Design review of a nanobody against a Deinococcus wulumuqiensis DUF3887 protein

The surface covered by the nanobody spanned a stretch of helix, neighbouring strands and nearby loops of the target, a DUF3887 domain-containing protein from Deinococcus wulumuqiensis. All structures and outcomes here were computed, and none came from an assay.

Target sequence: MAGLALAGCAPRASQTQAALPVTPLGEPEYRALIAPFSEDLQALGVQVERASVYRYTGTAPDAFAQATREFYQRYPGFCPLQGGFFAAENRPVFLTLAARGTEIRGFVYDQAERPRLPFAYFEGRSRETLGPAVCPPREGR

Starting nanobody, 113 residues: QVQLVESGGGLVQPGRSLRLSCAASGYTSRFLYMAWYRQAPGKQRELVASITIVGSTNYADSVKGRFTISRDNGKNTVYLQMNSLKPEDTAVYYCNVGGGSYWGQGTQVTVSS

Predicted structure:
Amino acid sequence: MAGLALAGCAPRASQTQAALPVTPLGEPEYRALIAPFSEDLQALGVQVERASVYRYTGTAPDAFAQATREFYQRYPGFCPLQGGFFAAENRPVFLTLAARGTEIRGFVYDQAERPRLPFAYFEGRSRETLGPAVCPPREGR
Amino acid sequence: QVQLVESGGGLVQPGRSLRLSCAASGYTSRFLYMAWYRQAPGKQRELVASITIVGSTNYADSVKGRFTISRDNGKNTVYLQMNSLKPEDTAVYYCNVGGGSYWGQGTQVTVSS
């Protein structure tokens, strides 16, 4: 019952992690999604330790914006480091990183496979400190 | 505290060249993404060129073949070589790093006869 107490007493915010209807994907889909960034991540000294990969299964036209918003809300103590599109011949793949010291959180999204919006959240570490230990409040005050 | 210092702007005649530089300081790591944006009077700020840490580049259609972006990762510095300048290139050029998180003050480029 202790494990069920965690499930029954867990903060409700942790239960709403998937605000979008999604189907989990596996390692082959993750590898395809991250491939355009693999050399850049290695050059930055980032090693990915865990990833959750999803395919959007709904019809909302703003799924990318919602997934991006959830990423930033999930990690409020992390500083955004990088956002941008790395276009590969009409196939924009979006990557953003956030950091807290050497702790890295990432979000990657392939807009070229619409409407089946595959995306991943990943967690890892960097060899060097990439951001401050505590991210100051942003301009959105 | 990250600071970006742009340099290399100025007034030049059409067909001439300028080289812009932007040095980032106050940040202990290298940036994944560095870019140049520009804003002409009365227009929206637009991406001119970008470069990743491994040297992958992207250019606006209006500058392809004329402008070249490069970077020195050891110095956290990004450059923009601007050749065959046209009056339409007249703008304030802004250095950007961190995917929009850090911006320079801008350097004026004016191309006129």

Numbering ran sequentially along each chain, not by an antibody scheme. Swaps were always in the nanobody, and each mutant was compared with the parent, meaning the best design up to that point.

The first mutant, R30Y, replaced a CDR1 arginine with an aromatic ring. The starting design had no reliable placement on the target, so R30 had no known partners. The mutant was a poorer predicted binder and was dropped. It could not be placed reliably either, which left no contacts to explain the result.

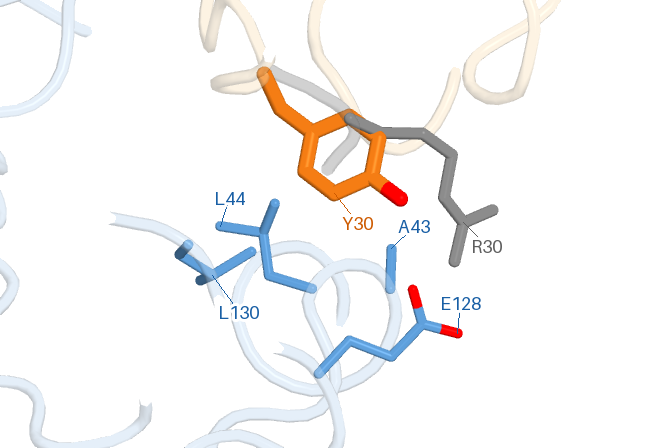
R30Y near target A43, L44, E128 and L130, with the old side chain gray, the new one orange and target residues blue, as in all the close-ups. Each close-up shows one of several predicted models, with close polar atoms joined by dashes; the discussion ignores those that don't recur across predictions.

S29V+G98E put a branched side chain in CDR1 and an acid in CDR3, again at positions without known partners. The predicted effect was negative. The binding mode remained uncertain, and neither swap could be singled out as the cause.

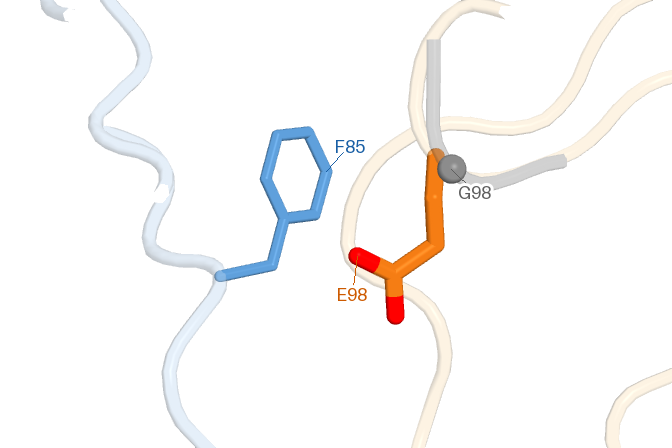
G98E near target F85, with the parent laid onto the mutant's pose.

Y33M+G100N exchanged a CDR1 tyrosine for methionine and a CDR3 glycine for asparagine, neither old residue having assignable contacts. By the model, this mutant was more likely to bind, and it became the parent. A defined interface emerged, with M33 against target G84, F85 and F86, while N100 had no consistent partner. Flexible, nonpolar methionine plausibly suited the two phenylalanines, but the gain belonged to the pair of swaps.

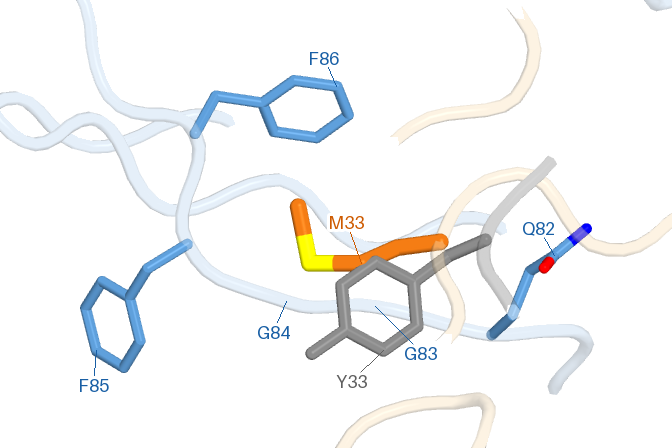
Y33M beside target Q82, G83, G84, F85 and F86.

L32H+G98R changed two residues facing the target. In CDR1, L32 had rested against target D40, L44, Q82, F86 and L95, and its backbone had hydrogen-bonded to Q82. G98 had only grazed target L81, Q82 and G83. The result was a far poorer predicted binder with no dependable pose. A polar histidine may have suited the largely greasy pocket badly, though the arginine could also have contributed.

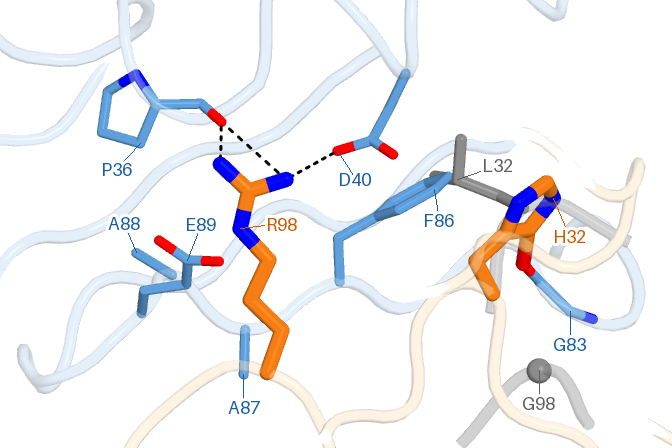
L32H+G98R with target residues including D40, G83, F86 and E89.

G98R was then tried alone, replacing the same lightly touching glycine. Its predicted effect was negative, though less so than that of the pair, suggesting that L32H had carried a cost of its own. R98 only brushed target Q82 and G83, and the nanobody shifted. T28 gained contact with target L130 and L32 with target F85, but V2 left target P132, T52 left target F86, and T28 lost its hydrogen bond to target G131. There was probably too little room for arginine in the original pose.

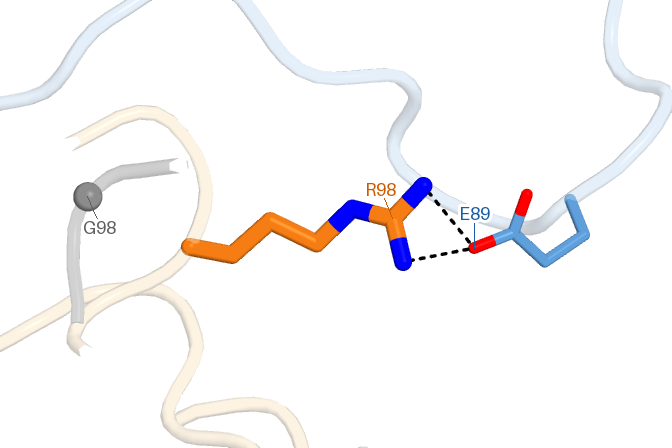
G98R near target E89, with the parent laid onto the mutant's pose.

V54F enlarged a CDR2 valine that had lain against E39 and D40 of the target helix, with a backbone hydrogen bond to D40. The model made this mutant far less likely to bind. It no longer settled in a clear position, perhaps because a rigid ring could not fit where the compact valine had met the helix.

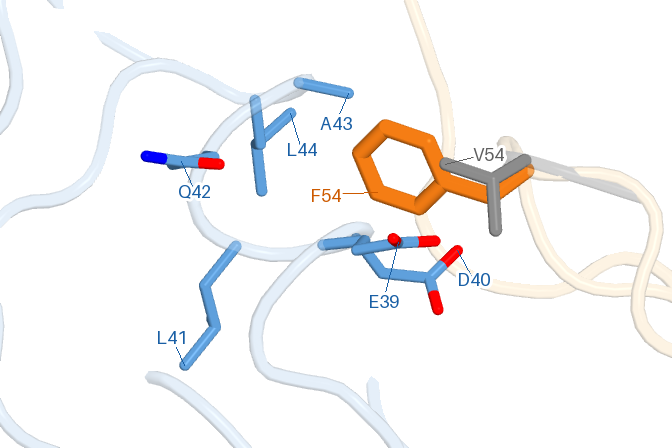
V54F beside target E39 through L44, with the mutant laid onto the parent's pose.

Y102F removed the hydroxyl from a CDR3 tyrosine that had leaned on target P136. The mutant was a poorer predicted binder, and its placement became uncertain. Since the ring was retained, the hydroxyl seemed to matter, although the parent's contacts did not show why.

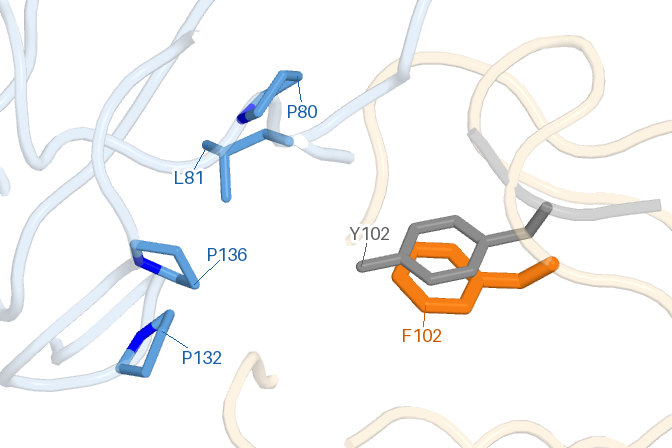
Y102F near target P80, L81, P132 and P136.

N100L put a nonpolar side chain of similar size in place of an asparagine with no consistent target partner. The predicted effect was neutral, and N100 stayed. Leucine found no partner either, and framework V2 lost contact with target P132. The side chain at position 100 apparently contributed little in this parent.

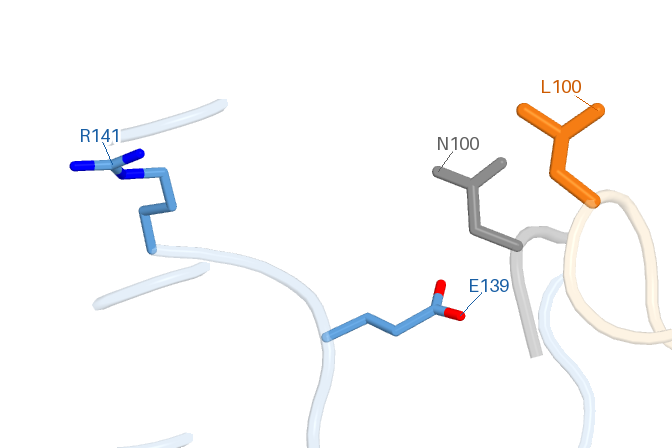
N100L near target E139 and R141.

T28R lengthened a CDR1 residue that had hydrogen-bonded to the backbone of target G131. This was a better predicted binder and was carried forward. R28 hydrogen-bonded to the backbones of both target G131 and P132, and its own backbone paired with that of G131. Arginine's reach and several donor groups probably suited the exposed carbonyls of this loop, with no acidic partner needed.

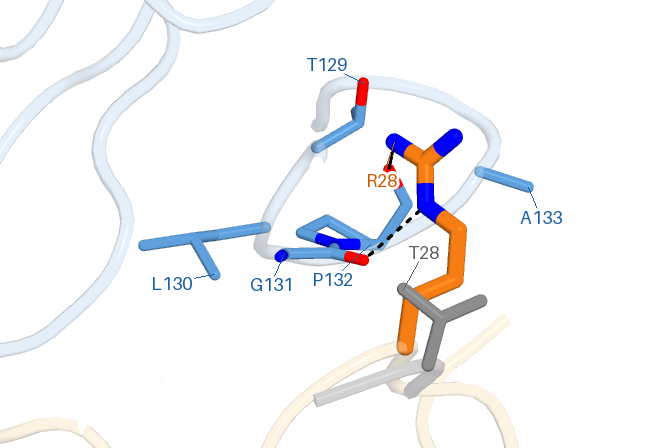
T28R beside target T129, L130, G131, P132 and A133.

G99L+Y102Q altered CDR3 twice. G99 had shared a backbone hydrogen bond with target G83, and Y102 had lightly touched target L81, P132 and P136. By the model, the mutant was less likely to bind. L99 only skimmed target Q82, Q102 had no lasting contact, and the pose moved. R30 gained packing on target L44, but Y27 lost a hydrogen bond to target L81 and R28 lost its bonds to target G131. Either added bulk at 99 or the missing ring at 102 could have displaced CDR1.

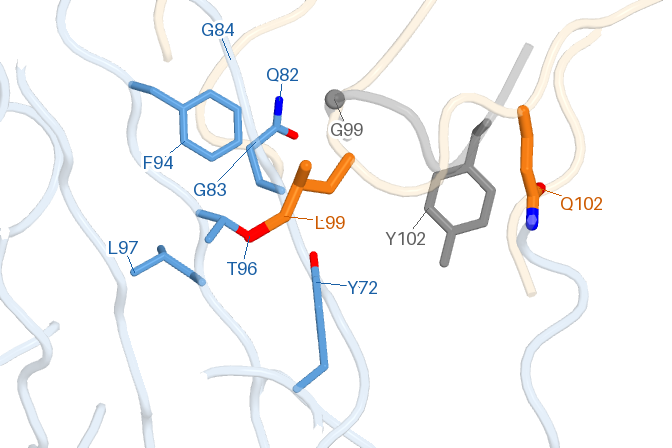
G99L+Y102Q with target residues including Q82, G83, G84 and L97.

F31L+V54Y shrank a CDR1 phenylalanine that had just reached target Q82 and enlarged the valine lying on target E39 and D40. The predicted effect was strongly negative, and no trustworthy pose remained. The resemblance to V54F suggested that an aromatic ring again fitted poorly at 54, but the share of F31L was unknown.

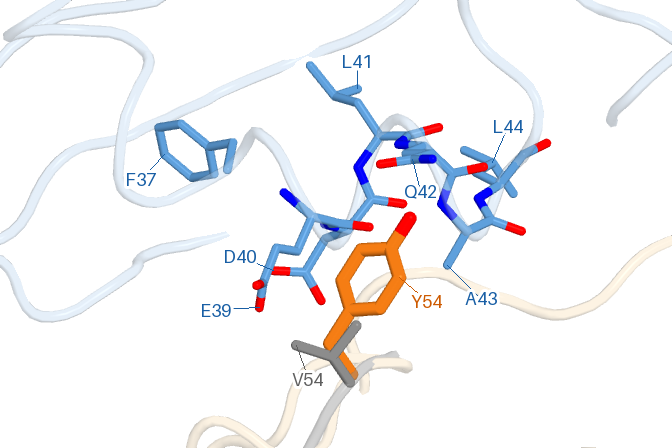
V54Y near target F37 and E39 through L44, with the mutant laid onto the parent's pose.

R30N shortened an arginine that had hydrogen-bonded to the backbone of target A43 and, through its own backbone, to target Q82. The mutant was more likely to bind, by the model, and took over as parent. Yet N30 only grazed target L44, and G99 lost its backbone bond to target G83, so the contacts did not explain the gain. Taken with R30Y, it hinted that a smaller side chain suited this position.

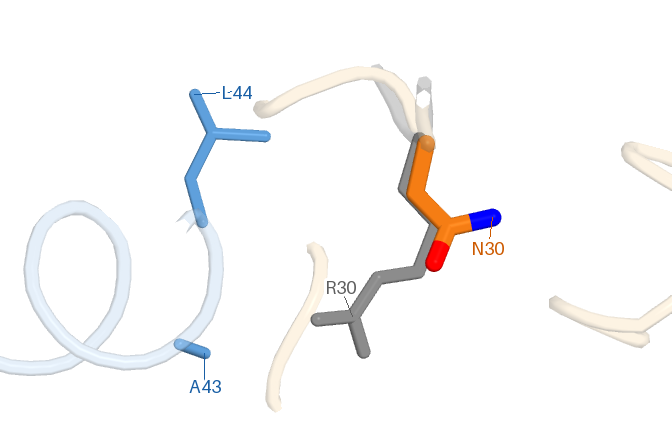
R30N beside target A43 and L44.

Y102K replaced the ring resting on target P136 with a flexible, positively charged chain. A poorer predicted binder resulted. K102 made no persistent contact, V2 came away from target P132, and L32 lost packing on target L41 and Q82. Lysine probably could not reproduce the flat face that tyrosine offered to proline.

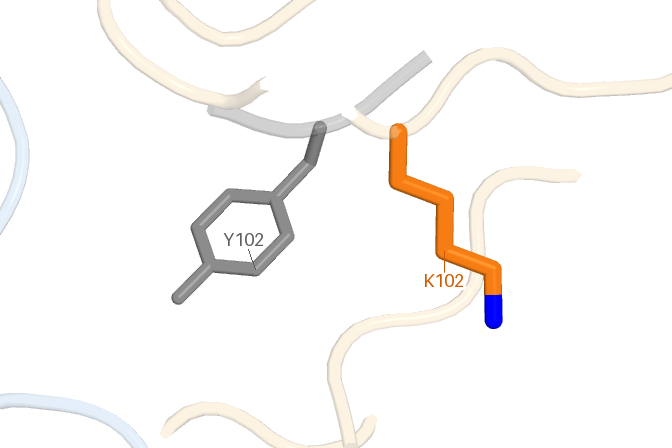
Y102K with the parent laid onto the mutant's pose and no target residue close enough to draw.

G98F added a ring to a glycine that, in this parent, shared a backbone hydrogen bond with target G83. The mutant was a much poorer predicted binder. F98 did pack against target Q82, but the bonds to target G83 from both positions 98 and 100 disappeared, as did contact between L32 and target L41. As with arginine, a side chain here seemed to keep CDR3 from lying close to the target strand.

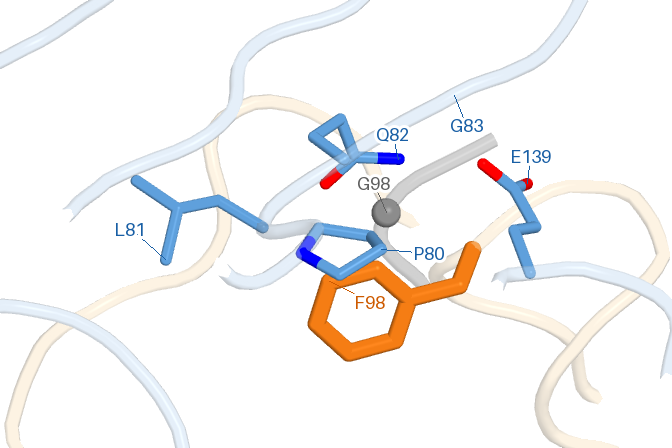
G98F near target P80, L81, Q82, G83 and E139.

Y27D put a short acid in place of a CDR1 tyrosine that had covered target G131 and P132. By the model, binding became far less likely, and the nanobody had no definite placement. Aspartate presumably lacked the broad surface needed to cover the glycine and proline, and it brought charge to a spot with no evident countercharge.

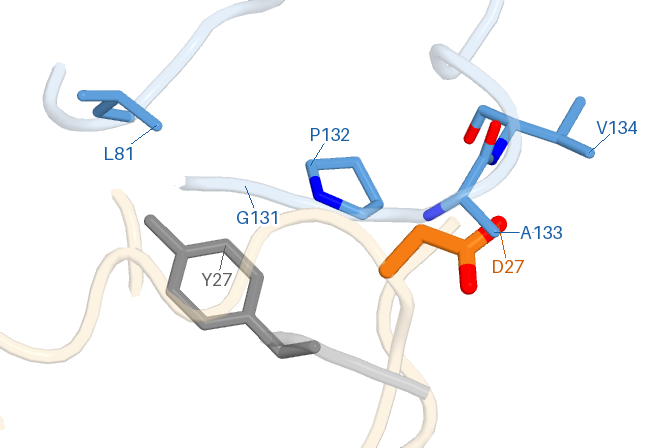
Y27D near target L81, G131, P132, A133 and V134, with the mutant laid onto the parent's pose.

S29G removed a CDR1 side chain that had made glancing contact with target L44, L130 and G131. The predicted effect was positive, and the swap was kept. G29 just touched target L130, while Y27 gained packing on target L81. However, L32 lost target L41, and I53 and V54 lost their backbone bonds to target D40. Glycine may have let CDR1 settle more comfortably, although the mixed contact changes left this uncertain.

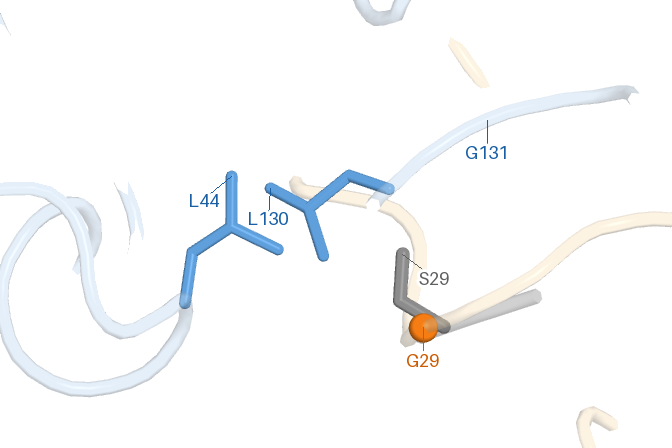
S29G beside target L44, L130 and G131.

L32F+N58V enlarged the leucine seated among target D40, L44, Q82 and F86 and replaced a CDR2 asparagine that had brushed target F85 and A87. The mutant was less likely to bind, by the model. F32 reached target F37, L41, L95 and L97 and kept D40 and Q82, but gave up L44 and F86, while V58 had no stable partner. New contacts also formed from M33 to target Q82 and from T52 and I53 to target D40. The added contacts did not account for the decline, and neither swap was tested alone.

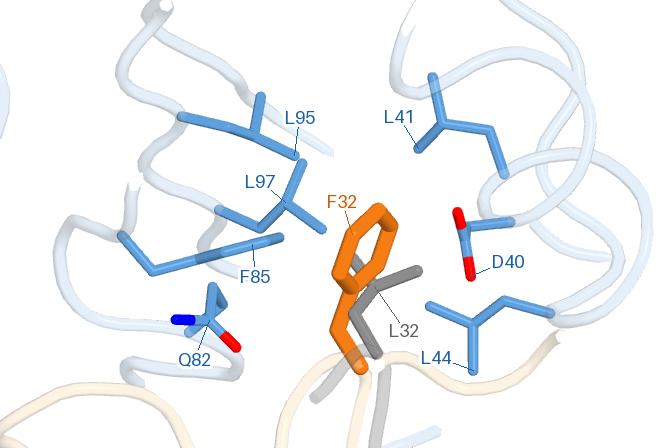
L32F among target D40, L41, L44, Q82, F85, L95 and L97.

Y102L put leucine in place of the tyrosine, which by now both rested on target P136 and hydrogen-bonded to the backbone of target P80. The predicted effect was negative. L102 made no sustained contact, N100 lost its backbone bond to target G83, Y27 lost target L81, and L32 lost target Q82. In exchange, Y27 and F31 met target Q82 and L32 met target L95. Together with the other swaps at 102, this suggested that both the ring and the hydroxyl were useful.

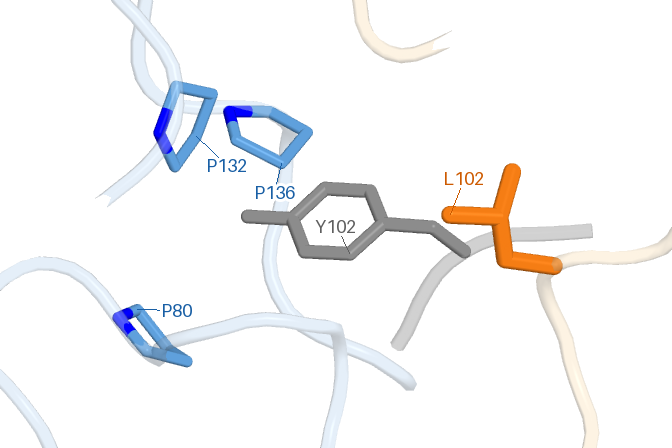
Y102L near target P80, P132 and P136.

The best design overall carried T28R+S29G+R30N+Y33M+G100N. It was a far better predicted binder than the start, with a confidently modelled interface.

Final nanobody: QVQLVESGGGLVQPGRSLRLSCAASGYRGNFLMMAWYRQAPGKQRELVASITIVGSTNYADSVKGRFTISRDNGKNTVYLQMNSLKPEDTAVYYCNVGGNSYWGQGTQVTVSS

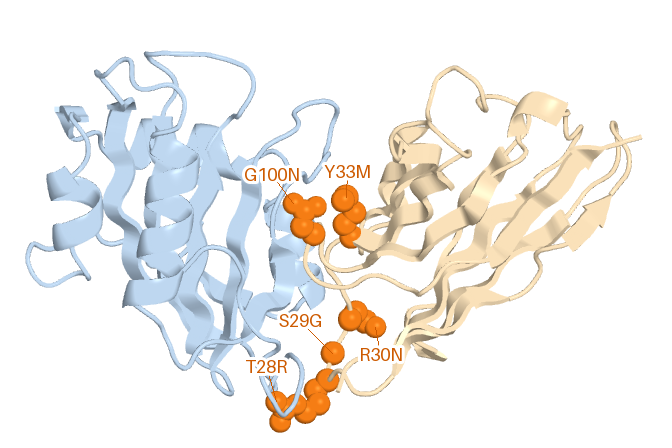
The final complex, with the target pale blue, the nanobody pale orange and the side chains that differ from the start shown as orange spheres.

For this target, the predictions favored an interface centred on CDR1. Tyrosine at 27 covered target L81, G131 and P132, with framework V2 also on P132. Arginine at 28 lay along target T129 and L130 and bonded to the backbones of G131 and P132. Small residues did best at 29 and 30. Leucine at 32 sat among target D40, L44, Q82 and F86, and methionine at 33, introduced only as part of a pair, met target F85 and F86.

In CDR2, the modelled interface relied on modest side chains. T52 hydrogen-bonded to target D40 and touched F86, while I53 and V54 between them covered target E39, D40, A43 and L44. In CDR3, the predictions favored glycine at 98, whose backbone joined that of 100 in bonding to target G83, and tyrosine at 102, spanning target P80 and P136.

The swaps to avoid, by the model, were an acid at 27, an aromatic ring at 54, a large side chain at 98, and phenylalanine, lysine or leucine at 102. Replacing L32 or G99 also looked unfavorable, though that evidence came only from paired swaps.